Side-chain substitutions in a minibinder against a UPF0102 protein

The target was the UPF0102 protein HMPREF0724_10941, from Mycobacteriales.

Target sequence: MARNLALGAMGEELAASALTAAGMRILDRNWRCRHGELDLIAVDGDTIVFVEVKTRSGLGFGSPAEAVTYAKQRRIRMLAQRWLADSDRHWPHVRFDVVAVLVDRRREPAVTHLPAVF

Starting binder sequence: SYEERAASVSVKDMSPRAKEALELLAKGEIKEGIRKAASSGNKDLLYAFILAYNYLNEPDDVDPEESERRALEILENITGSEESARRIAEIFKQ

Predicted starting complex, target first:
């Protein structure tokens, strides 16, 4: 099922804000190549961080964090390698994070940052 | 409350960047409009969009027509225009 563009954009902005509040710097958003896209790319000290944002709306959100499937992890790693190859900088540490965003009309949006998930 | 703060967002108090965000959304530039709203210096604008989105896409236990009415009220307060509110609501229902 295709993701709703508005919901995804809202979740990504909430995630970017949370990462910035945690001291990270956003380098790139929605980086796209012919093989796919990466949601957020950020710096945490000397670590380059590839962040997958998972946004849910409504009461059906049962788990605090949803696992990224192994197929999606492999795709994210492949895309990350392409982004790194395009970069003129050397990044001594690479990390893959998930940010889970729950939007719900009953309360403020909930943002959960899961560092180093894969 | 979150709902009260989001519902109080009004077009007459908006910065030029917030108004640009509304124009982008009305033109269908969804990602650009939402990003502009988030960076406008008015964080309650993004929350108002989120609340309106939730009313439109997460049916209330009580009445789906009431939920849509509440969403349109929020969007009309934001845009100052019933026409713009309806256009943004249609975009959010995708």

All structures and binding outcomes here were predicted by computer, and none was measured.

1. The modeled complex suggested that L46E greatly loosened binding relative to the starting design. L46, in binder helix 4, had rested against the target's L14, one hydrophobic side chain on another. With glutamate there, the binder could not be placed reliably, so no new contacts could be read. A likely explanation is the cost of stripping water from a charged group beside a nonpolar partner. The starting design remained the current lead.

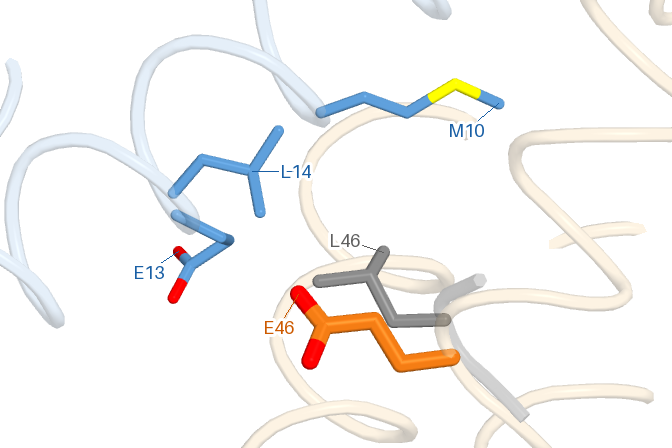
L46E laid onto the earlier design's pose, with the old side chain in gray, the new one in orange and target residues M10, E13 and L14 in blue. In every panel, a dashed line is a polar contact in that particular model; the text goes by what most predictions agree on, which may be fewer bonds.

2. The Y53F variant showed improved predicted binding. In binder helix 4, tyrosine had lain against the target's helical residues A6, L7 and M10. Phenylalanine kept these and added target R3, which binder N57 now reached too. The salt bridge to target R105 passed from binder D60 to D61. Removing the hydroxyl probably suited this largely nonpolar surface while preserving the ring that covered it. Y53F was carried forward in the current lead.

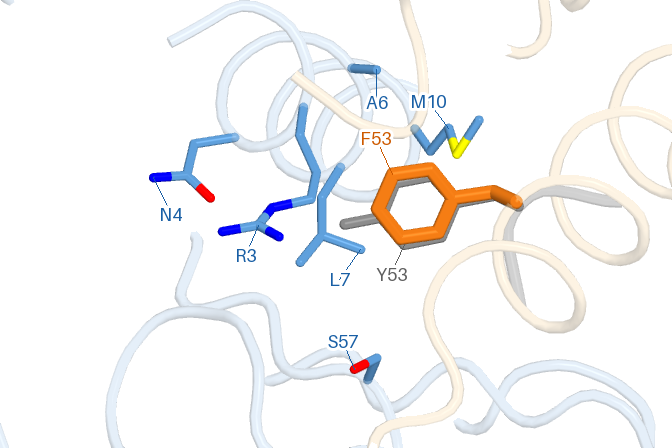
Y53F with target residues R3, N4, A6, L7, M10 and S57.

3. The predicted effect of I34P on binding was strongly detrimental. I34, in binder helix 3, had contacted target A6, A9 and M10. Proline lost A6, while binder R35 parted from target R29 and binder F92 from target M10. Proline lacks the amide hydrogen needed for a helical hydrogen bond, so it may have disturbed the helix as well as the local packing.

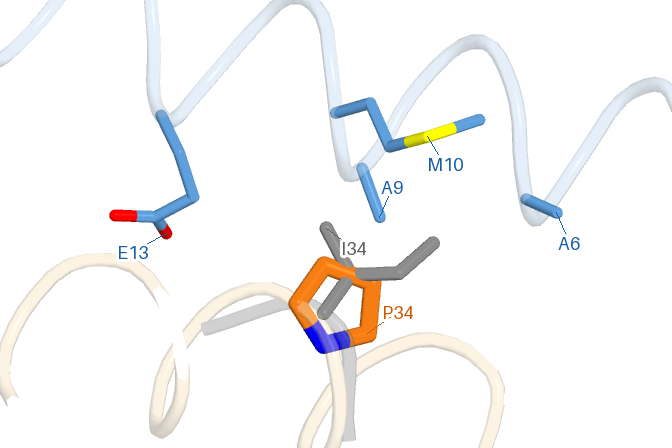
I34P with target residues A6, A9, M10 and E13.

4. Computed against the current lead, F92H was strongly negative for binding. F92, in binder helix 6, had covered target A6 and M10. Histidine instead lay against target R3, with a hydrogen bond between their backbones. Binder F53 also left target R3 and L7, and binder K31 lost a salt bridge to target E37. The polar ring seemed a poor match for the nonpolar patch, and new hydrogen bonds elsewhere did not compensate.

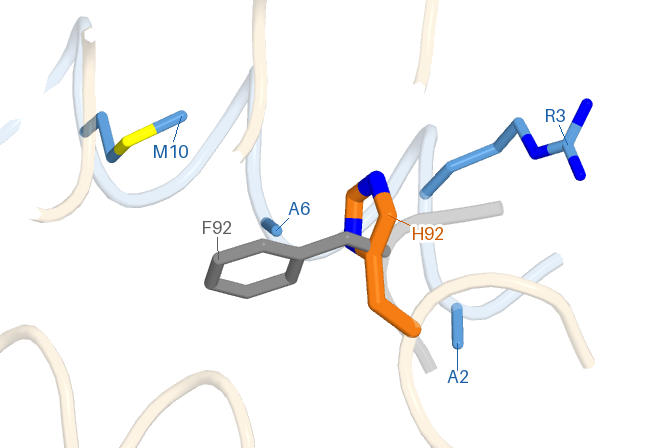
F92H with target residues A2, R3, A6 and M10.

5. The model suggested that F92Y left binding about where it was in the current lead. Tyrosine held on to target A6 but not M10, which binder F49 now contacted. Other contacts shifted, including the loss of the bridge from binder K31 to target E37. Keeping a six-membered aromatic ring on A6 was apparently enough, and the hydroxyl offered no evident benefit. The current lead retained F92.

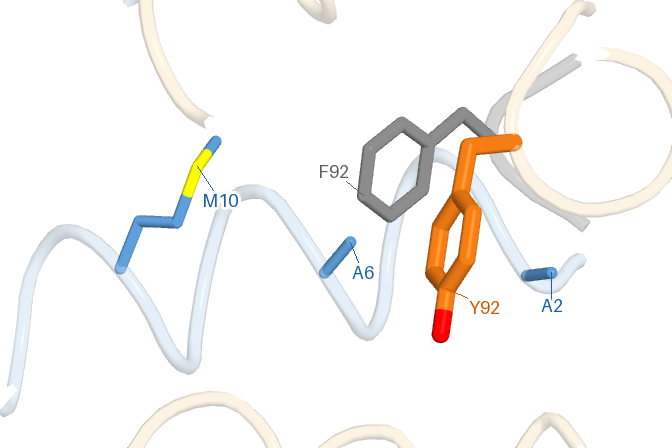
F92Y with target residues A2, A6 and M10.

6. The F92W variant showed sharply reduced predicted binding. Tryptophan did the reverse of tyrosine, keeping target M10 and giving up A6. Binder K31 lost target E37 and binder L46 lost target L14, but both losses had also accompanied the neutral F92Y, so they could hardly explain the drop alone. The comparison pointed to the fit against A6, which the larger ring may have been unable to achieve.

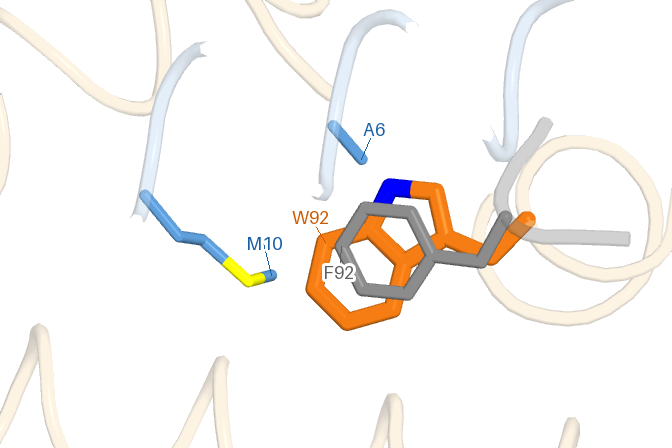
F92W with target residues A6 and M10.

7. The effect of R17L on predicted binding was neutral. Position 17 lay in binder helix 2, where neither arginine nor leucine made a lasting contact with the target. Elsewhere, binder E58 gained a hydrogen bond to target S57 and binder D61 lost its salt bridge to target R105. Even removing a charge mattered little, presumably because it lay outside the interface. The substitution was not kept.

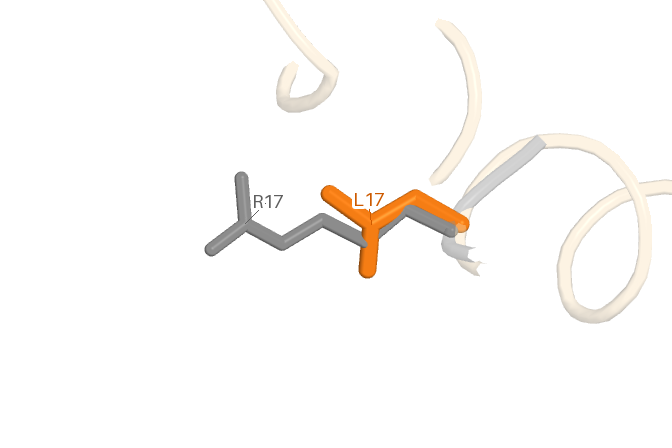
R17L, with no target residue near enough to be drawn.

8. Computed against the current lead, F53W came out roughly level for binding. Tryptophan kept target L7 and M10, exchanged R3 and A6 for N4 and S57, and formed a hydrogen bond to N4. Binder E58 gained hydrogen bonds too, but binder R35 lost its salt bridge to target E13 and its hydrogen bond to target N30. The site appeared to have room for a larger ring, with gains and losses canceling. F53 stayed.

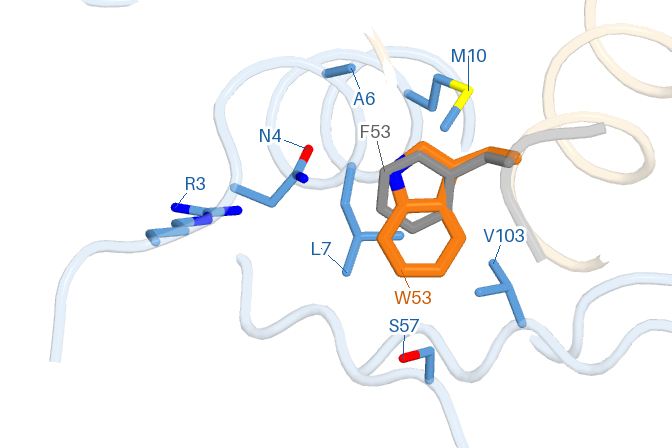
F53W with target residues R3, N4, A6, L7, M10, S57 and V103.

9. Modeling suggested that I30K made binding far looser than in the current lead. I30, in binder helix 3, had sat against target L5 and A6. The lysine variant gave no trustworthy arrangement of the complex, leaving its contacts unknown. As with L46E, the probable trouble was a charge placed where a hydrophobic side chain had met a nonpolar surface.

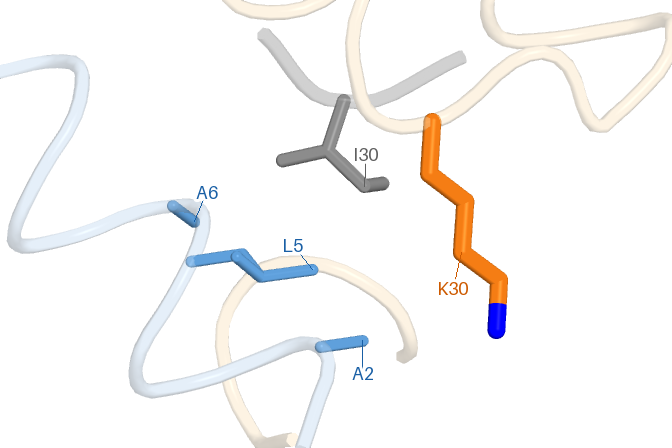
I30K laid onto the earlier design's pose, with target residues A2, L5 and A6.

10. The P59S variant showed essentially unchanged predicted binding. P59, in a binder loop, had only grazed target F61, and serine made no persistent contact. Binder E58 came near the like-charged target D104, and binder I34 slipped off target A6. The interface seemed to depend little on proline's rigidity at this peripheral position, and the current lead was left as it was.

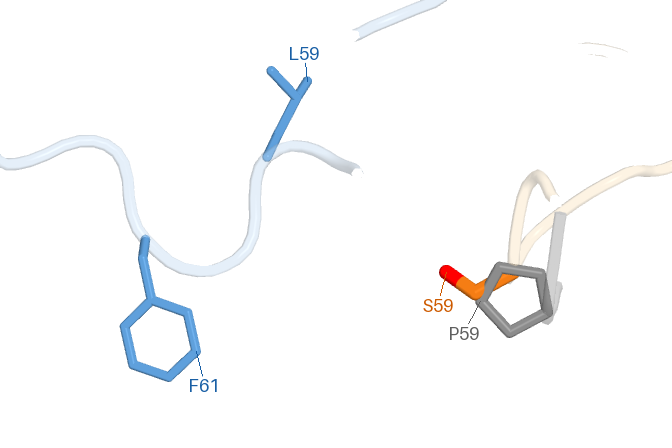
P59S with target residues L59 and F61.

11. The predicted effect of I50Y on binding was severely detrimental. From binder helix 4, I50 had fitted among target M10, L14 and V103, a hydrophobic cluster joining helix and strand. No dependable binding pose emerged for the tyrosine variant. Its long, rigid ring and polar tip plausibly could not be accommodated in a space that suited isoleucine.

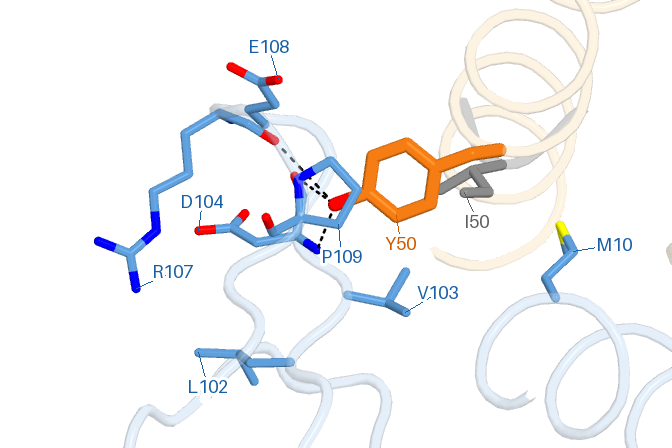
I50Y with target residues M10, L102, V103, D104, R107, E108 and P109.

12. In the computed comparison with the current lead, K31I was negative for binding. K31, in binder helix 3, had formed a salt bridge with target E37 despite the nearby positive charge of target R32. Isoleucine gave up that bridge and settled on target L5 and A6, while binder I30 lost both and binder I34 lost A6. Its hydrophobic contacts thus seemed largely to replace those of its neighbors, at the price of a charge pair.

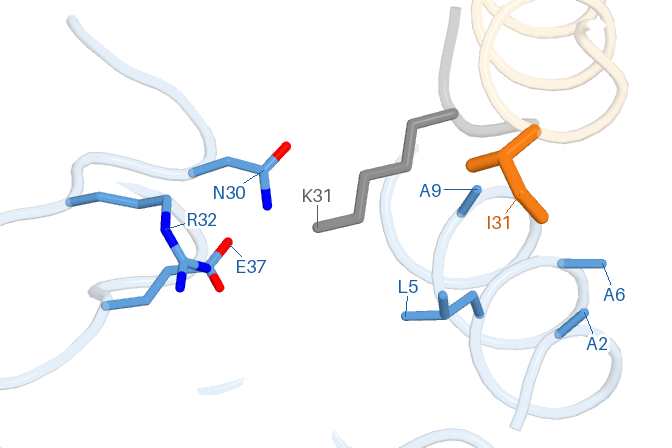
K31I with target residues A2, L5, A6, A9, N30, R32 and E37.

13. The modeled complex suggested that I50T loosened binding relative to the current lead. Threonine still touched target M10 and V103 but no longer reached L14, and a new contact between binder L46 and target M10 did not make up the difference. Threonine is branched like isoleucine, but shorter and more polar. Together with the larger penalty for tyrosine, this implied a need for both the size and the hydrophobicity of isoleucine.

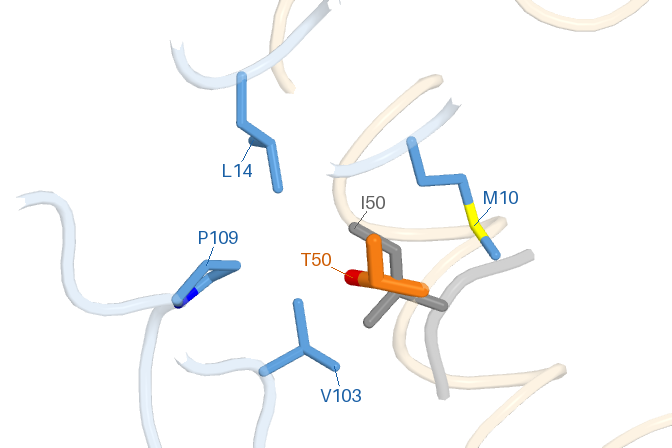
I50T with target residues M10, L14, V103 and P109.

14. The F92L variant showed reduced predicted binding. Where phenylalanine had pressed against target A6 and M10, leucine merely brushed target R3 and A6, and nothing else in the interface changed. Hydrophobicity alone therefore appeared insufficient. Of the residues tried here, only phenylalanine and tyrosine sat firmly on A6, and they fared best.

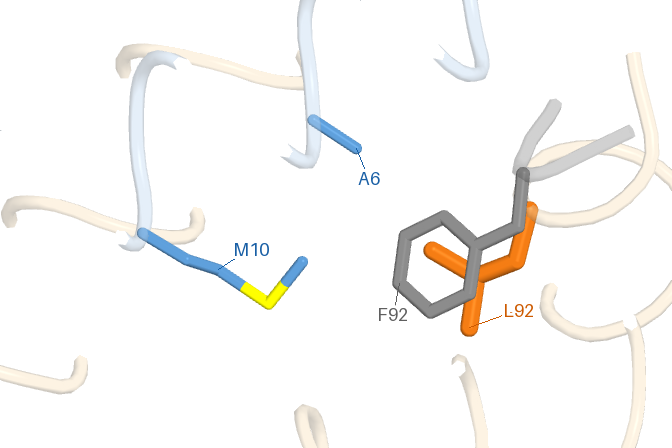
F92L with target residues A6 and M10.

15. The effect of Y55Q on computed binding was detrimental. Y55, in binder helix 4, had lain against R105 in a target loop, which glutamine scarcely reached. Binder L51 and D61 also lost their contacts with R105, although the backbone of binder E58 gained a hydrogen bond to it. An aromatic ring offers arginine a broad, flat surface, and this one may have held R105 in place for its other partners.

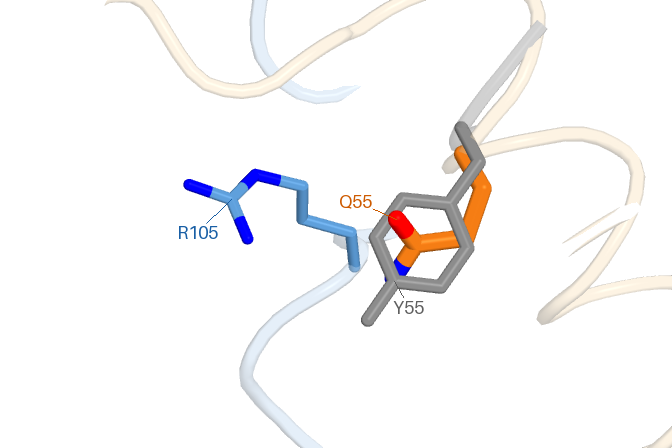
Y55Q with target residue R105.

16. Computed against the current lead, K31A was strongly negative for binding. Alanine made only a glancing contact with target A9 and could not pair with target E37. Any relief from repulsion by target R32 was evidently too small to offset this. Isoleucine had lost the same salt bridge with a milder penalty, perhaps because it supplied some packing of its own.

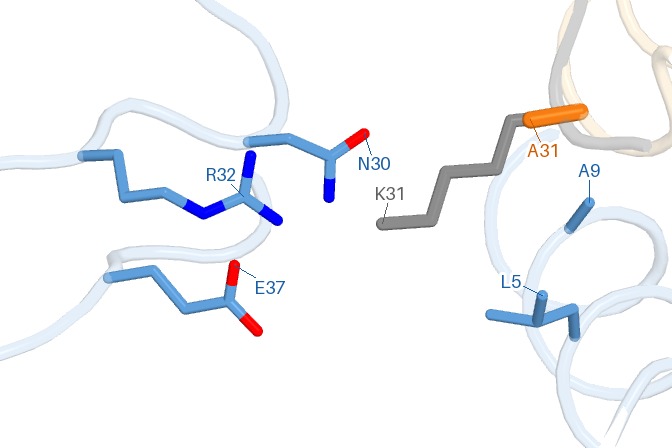
K31A with target residues L5, A9, N30, R32 and E37.

17. The modeled complex suggested that K31R tightened binding relative to the current lead. Arginine preserved the salt bridge to target E37 and added packing against target N30, although binder I34 lost touch with target A6. Its longer reach and broad charged group probably let it serve both partners at once. This fitted the results for isoleucine and alanine, neither of which could pair with E37. K31R joined Y53F in the current lead.

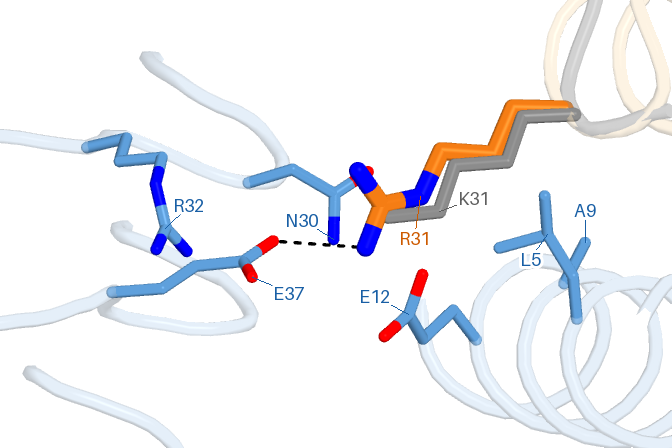
K31R with target residues L5, A9, E12, N30, R32 and E37.

18. The Q94L variant showed weaker predicted binding than the current lead. Q94, at the binder's C terminus, had skimmed target M1, A2 and R3, whereas leucine skimmed only R3. Target R105 also lost its packing with binder E58 and its hydrogen bond with binder S67. A polar residue may suit this chain end better, but such faint local contacts did not clearly explain the result.

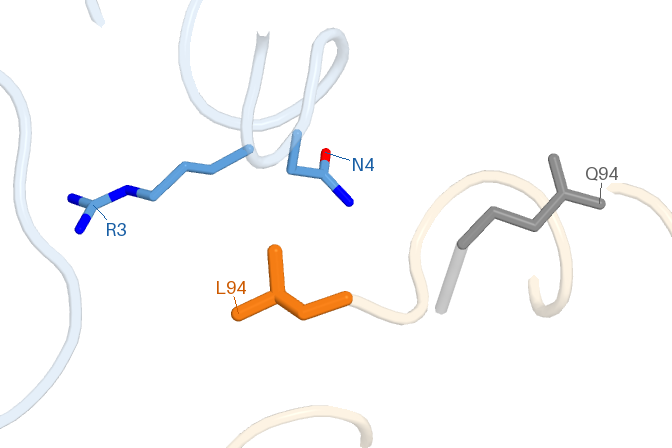
Q94L, with the old binder laid onto the new pose, beside target residues R3 and N4.

19. The predicted effect of F49L on binding was favorable. At this position in binder helix 4, phenylalanine and leucine alike made only marginal contact with target M10, so direct contacts did not account for the gain. The changes appeared in helix 3, where binder I30 reached target A2 and binder I34 regained target A6. The smaller side chain may have let the binder's helices settle more closely onto the target. F49L was carried forward.

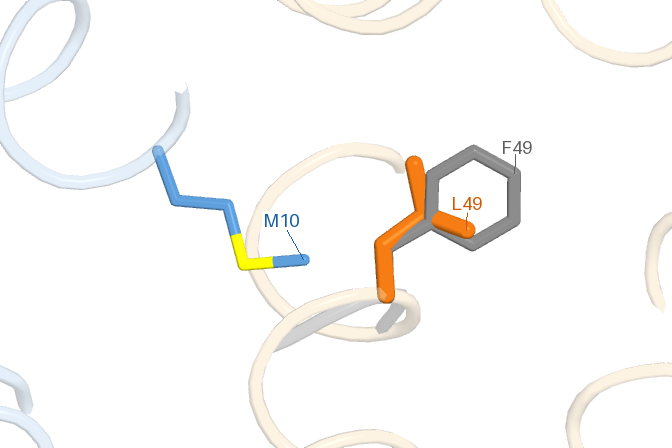
F49L with target residue M10.

The best design overall combined Y53F, K31R and F49L. It was predicted to bind far better than the starting design, and its interface was modeled with confidence.

Final binder sequence: SYEERAASVSVKDMSPRAKEALELLAKGEIREGIRKAASSGNKDLLYALILAFNYLNEPDDVDPEESERRALEILENITGSEESARRIAEIFKQ

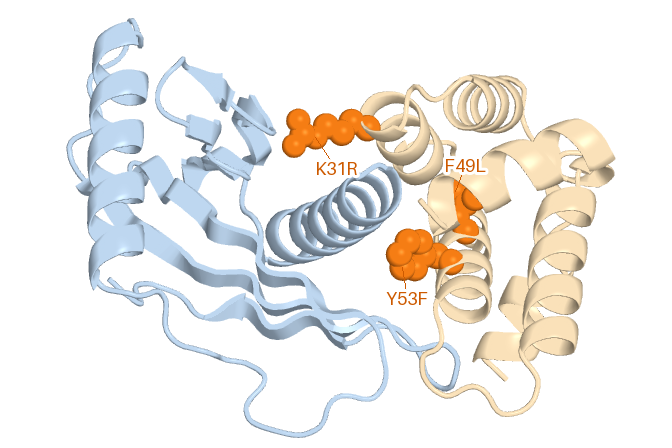
The whole final complex, with the target in pale blue, the binder in pale orange and the side chains that differ from the start as orange spheres.

Taken together, the predictions favored a binder that covered the target's nonpolar helical surface, formed by L5, A6, L7, A9, M10 and L14, along with the neighboring V103. Binder I30, I34, L46 and I50 did this with medium-sized aliphatic side chains. Binder position 53 did best with an aromatic ring lacking a hydroxyl, either phenylalanine or tryptophan, while position 92 favored phenylalanine or tyrosine resting on target A6. At binder position 49, on the margin of the contact, leucine was preferred to phenylalanine.

Around this core, the predictions favored specific partners for the target's charged residues. Binder position 31 called for a positive side chain able to reach target E37, preferably arginine. Binder position 55 favored tyrosine over glutamine against target R105, which binder L51, N54, E58, D61 and S67 also contacted in the final complex, although those positions were not varied. Binder positions 17 and 59 were indifferent to the substitutions tried.

The changes to avoid, by these predictions, were a charge in the hydrophobic contact, as at binder positions 30 and 46, proline in the helix at 34, a bulky or a small polar residue at 50, and histidine, tryptophan or leucine at 92. Removing the positive charge at 31 or placing leucine at 94 was also disfavored.